Interviewer: The target is a DUF126 domain-containing protein from an Acidimicrobiia bacterium, possibly just one domain of it: MVRYGSTPIIPGEAQGSSLVLDQPLSWWGGVDPVTGTVIDRNHPRRGTCLTGRILILPHGRGSSGGSAVLAESMRLQTAPSALILREVDPILVVGVAAGMELYENTTCPLLVADSVYHRLSTNRPTRVYRDGTIEQS

The starting design is a 70-residue minibinder: SKEKILEEIFKYFLENIYEFGLEVLKIFFKLLKRFASKGLLKRFYKILEKKDGEPFKFLKKFLKELIEEN

This is the structural model for those sequences.
Amino acid sequence: MVRYGSTPIIPGEAQGSSLVLDQPLSWWGGVDPVTGTVIDRNHPRRGTCLTGRILILPHGRGSSGGSAVLAESMRLQTAPSALILREVDPILVVGVAAGMELYENTTCPLLVADSVYHRLSTNRPTRVYRDGTIEQS
Amino acid sequence: SKEKILEEIFKYFLENIYEFGLEVLKIFFKLLKRFASKGLLKRFYKILEKKDGEPFKFLKKFLKELIEEN
């Protein structure tokens, strides 16, 4: 078990299997909120389901439309269980905030982990804590 | 730090307010009320006081009301 620190922008607890994306992902046009899958034809993870994963990615990509798609994914319960970003991404922050504001009992903790990002492994049991601790088995 | 990241987000949306609209900043301020210090919200209010125009007038009022809520 290994522990890492991060900056919790949207604090919370979550656990799931990790999924590391090596490239940015746009929720607008790149994620299907009904199925929770990556549908961007040019993304290496096309066809992968994000639902319930601890998703690790460098940042999102695109416009404020991505905020709406992420919020809809939260409503439909197809969103990742948490987001760990290399860099701050205002669109994803607002997407989660919108989902939490509009839909009761929804959350998606969002952490920024620039120094730790490269040390996180995919397909591993992973837990995040309110203080920004990331625990990976 | 967390406050520095939150300031970067604030400035990003403020600099692009005509592109994104003011609803994005309203949502962001509600997030800050839940998870950030009152001092940070007051600092952002002071930044808005220096801005002219209709979107900033509305945002100043909205943020002031959020700061004054329980």
């Amino acid at each position: 078990m290994v522990r890492y620190g991060s900056t919790p922008i949207i604090p919370g607890e979550a656990q799931g299997s990790s999924l590391v994306l090596d490239q940015p992902l746009s929720w607008w046009g790149g994620v299907d909120p009904v199925t929770g899958t990556v549908i961007d034809r040019n993304h290496p993870r096309r066809g992968t389901c994000l639902t319930g994963r601890i998703l690790i990615l460098p940042h999102g990509r695109g416009s404020s439309g991505g905020s709406a798609v992420l919020a809809e994914s939260m409503r439909l319960q197809t969103a990742p269980s948490a987001l760990i970003l290399r860099e701050v991404d205002p669109i994803l922050v607002v997407g989660v905030a919108a989902g939490m504001e509009l839909y009761e009992n929804t959350t998606c903790p969002l952490l920024v982990a620039d120094s730790v990002y490269h040390r996180l492994s995919t397909n591993r049991p992973t837990r995040v804590y309110r203080d920004g601790t990331i625990e990976q088995s | 730090s967390k406050e520095k990241i939150l300031e970067e987000i604030f400035k990003y949306f403020l600099e692009n307010i005509y592109e994104f609209g003011l609803e994005v900043l309203k949502i962001f301020f509600k997030l800050l009320k839940r998870f950030a210090s009152k001092g940070l919200l007051k600092r952002f209010y002071k930044i808005l006081e220096k801005k002219d125009g209709e979107p900033f007038k509305f945002l100043k009022k909205f943020l002031k009301e959020l700061i004054e809520e329980n």

Where do they meet?

Designer: On a largely hydrophobic surface. The binder's first helix lies over the target's Thr7, Ile9, Val88, Pro90 and Ile91, and its second covers Val94, Ala97, Ala98, Met100 and Glu101. All structures and binding changes here are computed, not measured in the lab. Each design makes swaps in the template, the best binder so far.

Interviewer: Do alanine in place of Ser1, leucine in place of Glu8 and tyrosine in place of Leu31 make a weaker binder?

Designer: Yes, far weaker by prediction, with no reliable placement on the target. Ser1 and Glu8 only graze it, whereas Leu31 rests against the target's Ile10 and Ala97. Tyrosine may be too bulky there, but the three swaps aren't separated.

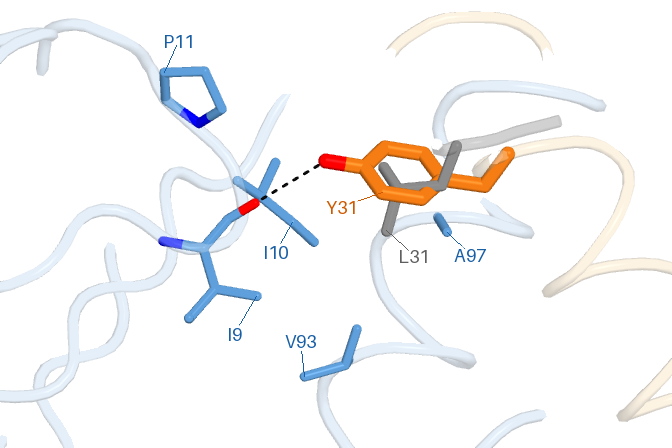
Tyrosine in place of Leu31 near target Ile10 and Ala97, with the old side chain gray, the new one orange and target residues blue. Throughout, dashed lines are the polar contacts of just the one model drawn; a bond that most other predictions lack is treated as absent in the text.

Interviewer: With isoleucine in place of Phe13, does the binder still hold on as well?

Designer: No, its predicted hold is much poorer, and no convincing complex forms. Phe13 spans the target's Pro90, Ile91 and Val94. Isoleucine is hydrophobic too, but probably too short to cover all three.

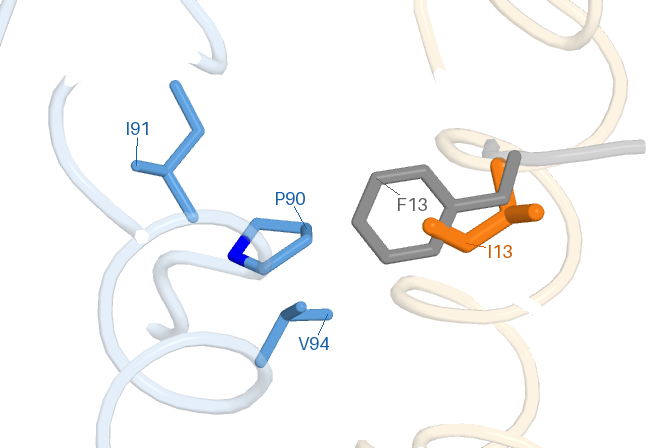
Isoleucine in place of Phe13, by target Pro90, Ile91 and Val94.

Interviewer: Are leucine in place of Ile5, valine in place of Ile9 and tyrosine in place of Phe35 expected to enhance or reduce affinity?

Designer: Expected to reduce it sharply, leaving the binder's position uncertain. All three alter packing residues: Ile5 and Ile9 flank the target's Val88, and Phe35 meets its Pro11 and Met100. This design alone can't assign the blame.

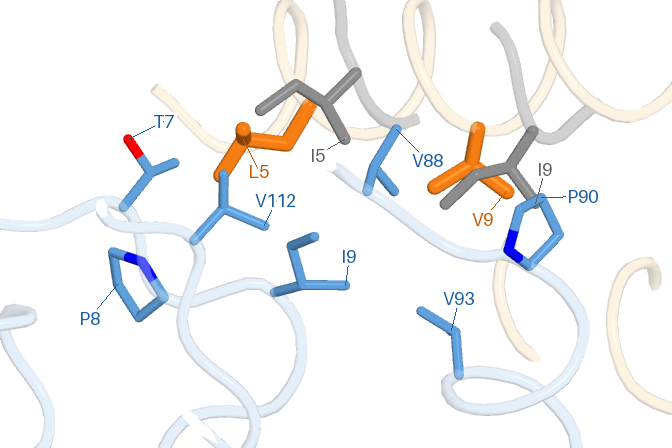
Leucine in place of Ile5 and valine in place of Ile9, around target Thr7, Val88, Pro90 and Val112.

Interviewer: Does methionine in place of Phe13 weaken binding?

Designer: Yes, the predicted loss is large, again without a dependable bound arrangement. Methionine is long but flexible, which suggests the target's Pro90, Ile91 and Val94 suit a broad, flat ring.

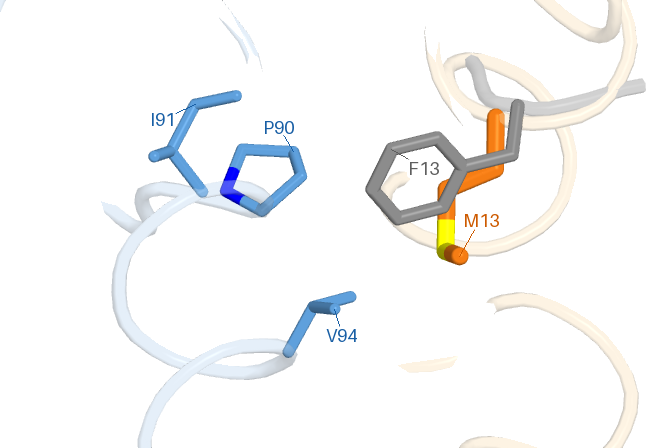
Methionine in place of Phe13, by target Pro90, Ile91 and Val94.

Interviewer: Does the binder hold on as well with glutamate in place of Phe58?

Designer: Yes, and far better in the prediction, so this becomes the template. Neither residue, on the fourth helix, keeps contact with the target, so contacts don't explain the gain. An effect on the binder's own fold or charge is possible.

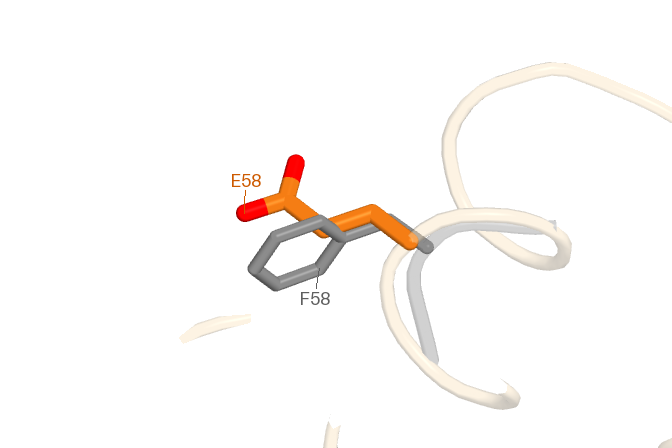
Glutamate in place of Phe58, with no target residue close enough to draw.

Interviewer: Is tyrosine in place of Leu6 likely to enhance or reduce affinity?

Designer: It's expected to enhance it, and joins Glu58 in the template. Leucine only brushes the target's Ile9. Tyrosine packs against that strand residue and hydrogen-bonds to its backbone, plausibly adding an anchor.

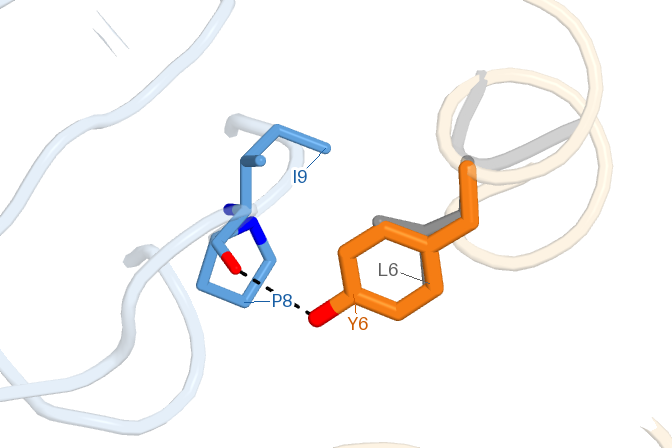
Tyrosine in place of Leu6, beside target Pro8 and Ile9.

Interviewer: Would phenylalanine in place of Leu25, arginine in place of Lys30 and alanine in place of Gly39 give a weaker binder?

Designer: Not weaker, just about equivalent as modelled, so the template stays. Positions 25 and 39 have no lasting target contact, and arginine preserves lysine's salt bridge to the target's Glu101. New packing by the binder's Lys2 and Ile27 brings no evident net benefit.

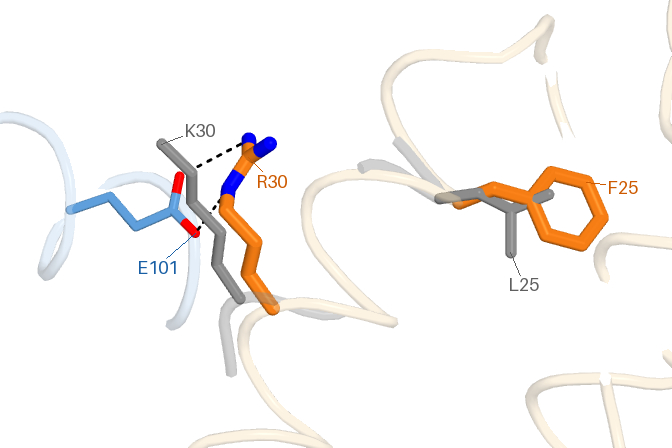
Arginine in place of Lys30 and phenylalanine in place of Leu25, with target Glu101.

Interviewer: With only tyrosine in place of Phe35, is the hold as good?

Designer: Yes, predicted to be about as good, and the template keeps phenylalanine. Either ring lies against the target's Pro11 and Met100, so the hydroxyl seems merely tolerated.

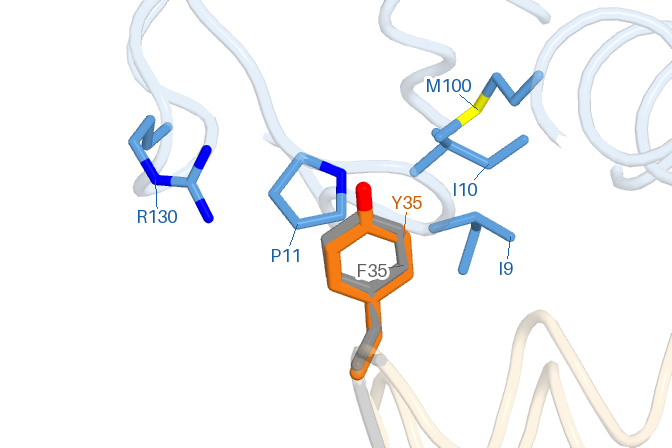
Tyrosine in place of Phe35, near target Pro11 and Met100.

Interviewer: Should alanine in place of Lys2, tyrosine in place of Ile5 and phenylalanine in place of Tyr12 raise or lower affinity?

Designer: They're expected to raise it, and all three enter the template. Tyr5 keeps isoleucine's partners, the target's Thr7, Ile9, Val88 and Val112, perhaps covering them more fully. Phe12 still sits on its Pro90, and position 2 remains peripheral. No single swap can claim the credit.

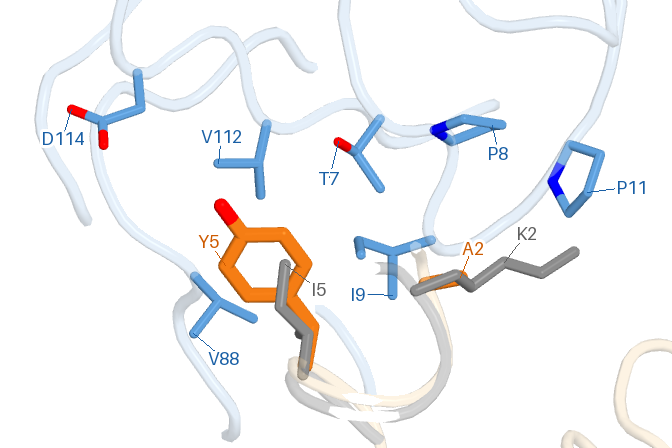
Tyrosine in place of Ile5 and alanine in place of Lys2, near target Thr7, Ile9, Val88 and Val112.

Interviewer: Is the binder weaker with arginine in place of Phe12, histidine in place of Phe13 and serine in place of Ile27?

Designer: Yes, predicted to be much weaker, with no trustworthy docking. The two phenylalanines cover the target's Pro90, and Ile27 its Ala97 and Ala98. Polar replacements probably match those nonpolar surfaces poorly.

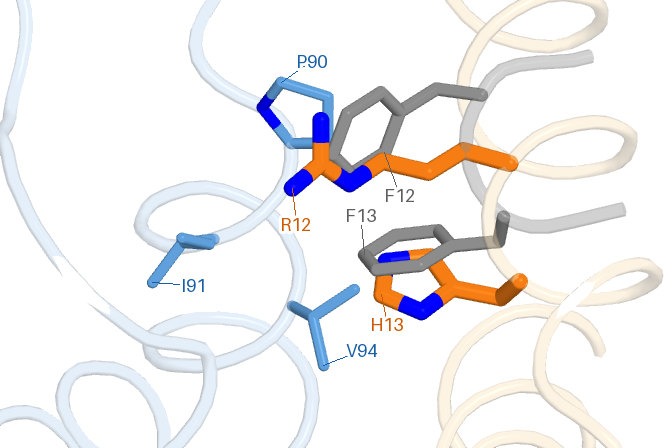
Histidine in place of Phe13 and arginine in place of Phe12, by target Pro90, Ile91 and Val94.

Interviewer: Does this newer template hold on as well with tyrosine in place of Phe35?

Designer: Yes, about as well by prediction, so the swap isn't adopted. The ring again retains the target's Pro11 and Met100.

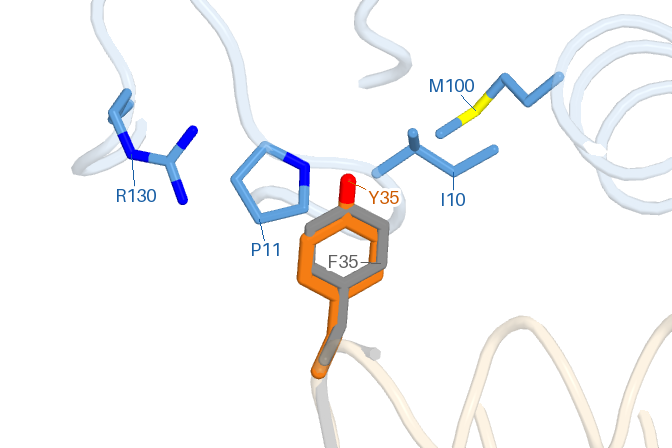
Tyrosine in place of Phe35 in the newer template, near target Pro11 and Met100.

Interviewer: Are isoleucine in place of Tyr5, valine in place of Ile27 and phenylalanine in place of Glu58 enhancing or reducing?

Designer: Expected to be reducing, so they're dropped. Positions 5 and 27 keep their partners with smaller side chains, and the binder's Phe28 gains the target's Val93. Undoing the helpful Glu58 swap is a plausible cause, though it isn't isolated here.

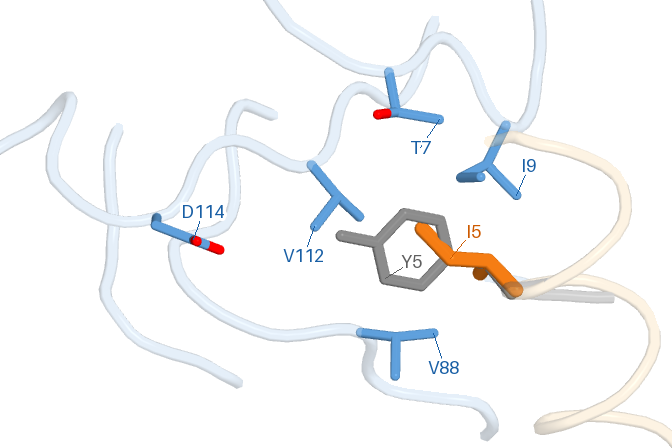
Isoleucine in place of Tyr5, near target Thr7, Ile9, Val88 and Val112.

Interviewer: Does valine in place of the binder's Ile9, on its own, weaken binding?

Designer: No, it's computed to be roughly equivalent, and isoleucine stays. The shorter valine keeps the target's Pro90 but loses Val88 and Val93. The binder's Phe28 picks up Val93, perhaps compensating. With Tyr35 also tolerated, Leu5 becomes the suspect in the earlier triple swap, although the template has since changed.

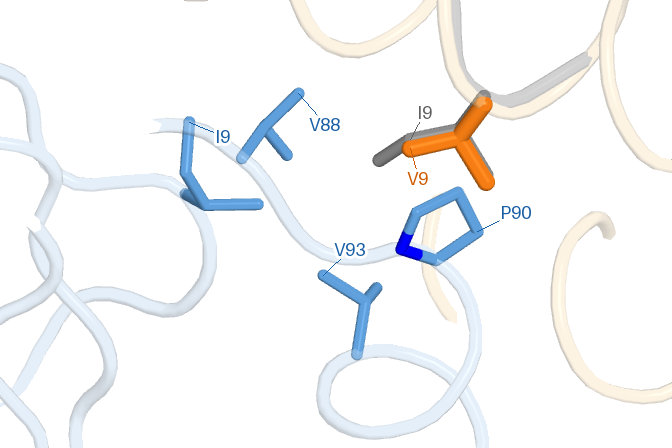
Valine in place of binder Ile9, by target Val88, Pro90 and Val93.

Interviewer: Does the hold survive methionine in place of Ile9, leucine in place of Phe20 and phenylalanine in place of Ile27?

Designer: Yes, the modelled hold is about the same, leaving the template unchanged. Methionine keeps isoleucine's partners. Leu20 nearly loses the target's Ser64 and Ile91, while Phe27 trades Ala97 for Glu101 and Leu102. The binder's Phe13 also loses Ile91 and its Phe35 gains Ile10, so gains and losses may cancel.

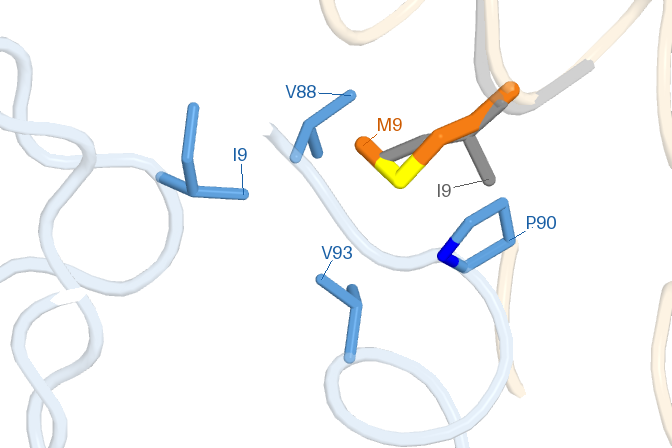
Methionine in place of binder Ile9, by target Val88, Pro90 and Val93.

Interviewer: What is expected for affinity from leucine in place of Phe12, glutamate in place of Phe13 and tyrosine in place of Phe28?

Designer: A large expected reduction. Positions 12 and 13 now only skim the target's Pro90, and the binder's Phe20 loses Ile91, although Tyr28 reaches Val93. Charged glutamate on that hydrophobic patch is a likely contributor.

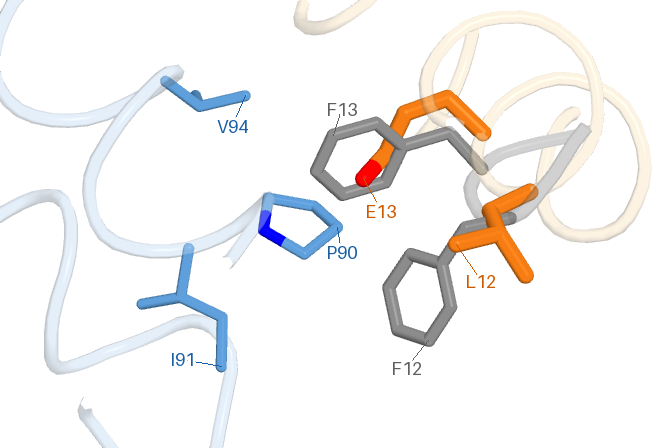
Glutamate in place of Phe13 and leucine in place of Phe12, by target Pro90, Ile91 and Val94.

Interviewer: Do methionine in place of Ile9, tyrosine in place of Phe13 and proline in place of Lys30 make a weaker binder?

Designer: Yes, weaker in the prediction. Met9 keeps the same contacts. Tyr13 hydrogen-bonds to the backbone of the target's Pro90 but loses Ile91. Proline removes the salt bridge to its Glu101 and may distort the binder's helix, so tyrosine can't be judged alone.

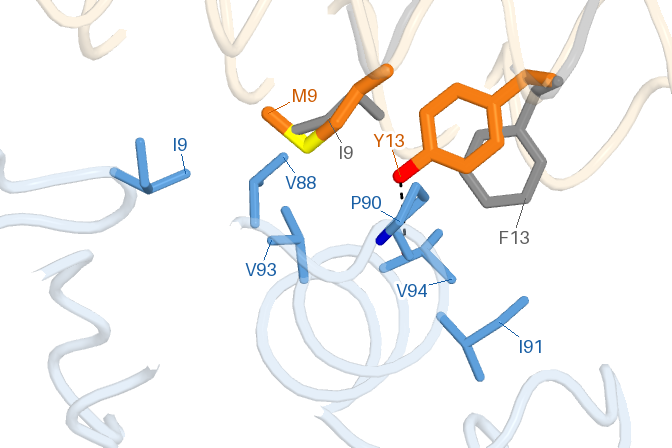
Methionine in place of binder Ile9 and tyrosine in place of Phe13, around target Val88, Pro90, Ile91 and Val94.

Interviewer: Which design comes out best?

Designer: The template carrying Ala2, Tyr5, Tyr6, Phe12 and Glu58, predicted to bind far better than the start, with a confidently modelled interface: SAEKYYEEIFKFFLENIYEFGLEVLKIFFKLLKRFASKGLLKRFYKILEKKDGEPFKELKKFLKELIEEN

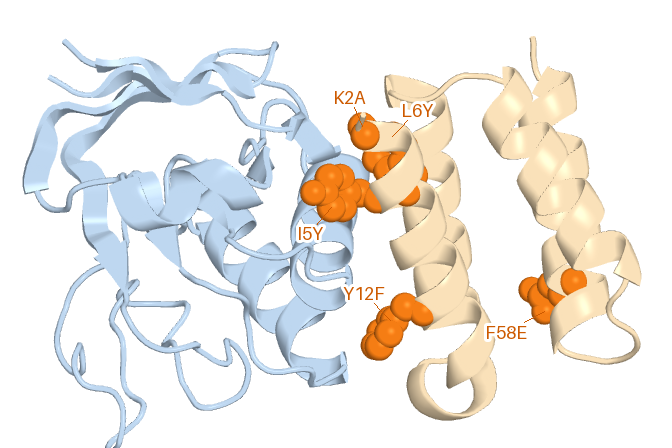
The final complex, with the target pale blue, the binder pale orange and side chains that differ from the start as orange spheres.

Interviewer: So what does this target want from a binder?

Designer: The predictions favor broad hydrophobic coverage, especially phenylalanine at binder position 13 over the target's Pro90, Ile91 and Val94, with Phe12 alongside. They favor tyrosine at 6, bonded to the target's Ile9 backbone, and, less certainly, tyrosine at 5.

Nonpolar residues at binder positions 9, 20, 24, 27 and 31 complete the surface, with some freedom of size at 9. Position 35 accepts phenylalanine or tyrosine, and lysine or arginine at 30 pairs with the target's Glu101. Away from the interface, glutamate is preferred to phenylalanine at 58.

Above all, the predictions argue against replacing Phe13. Polar residues at 12 or 27, tyrosine at 31 and proline at 30 also look risky, though that evidence comes only from combined swaps.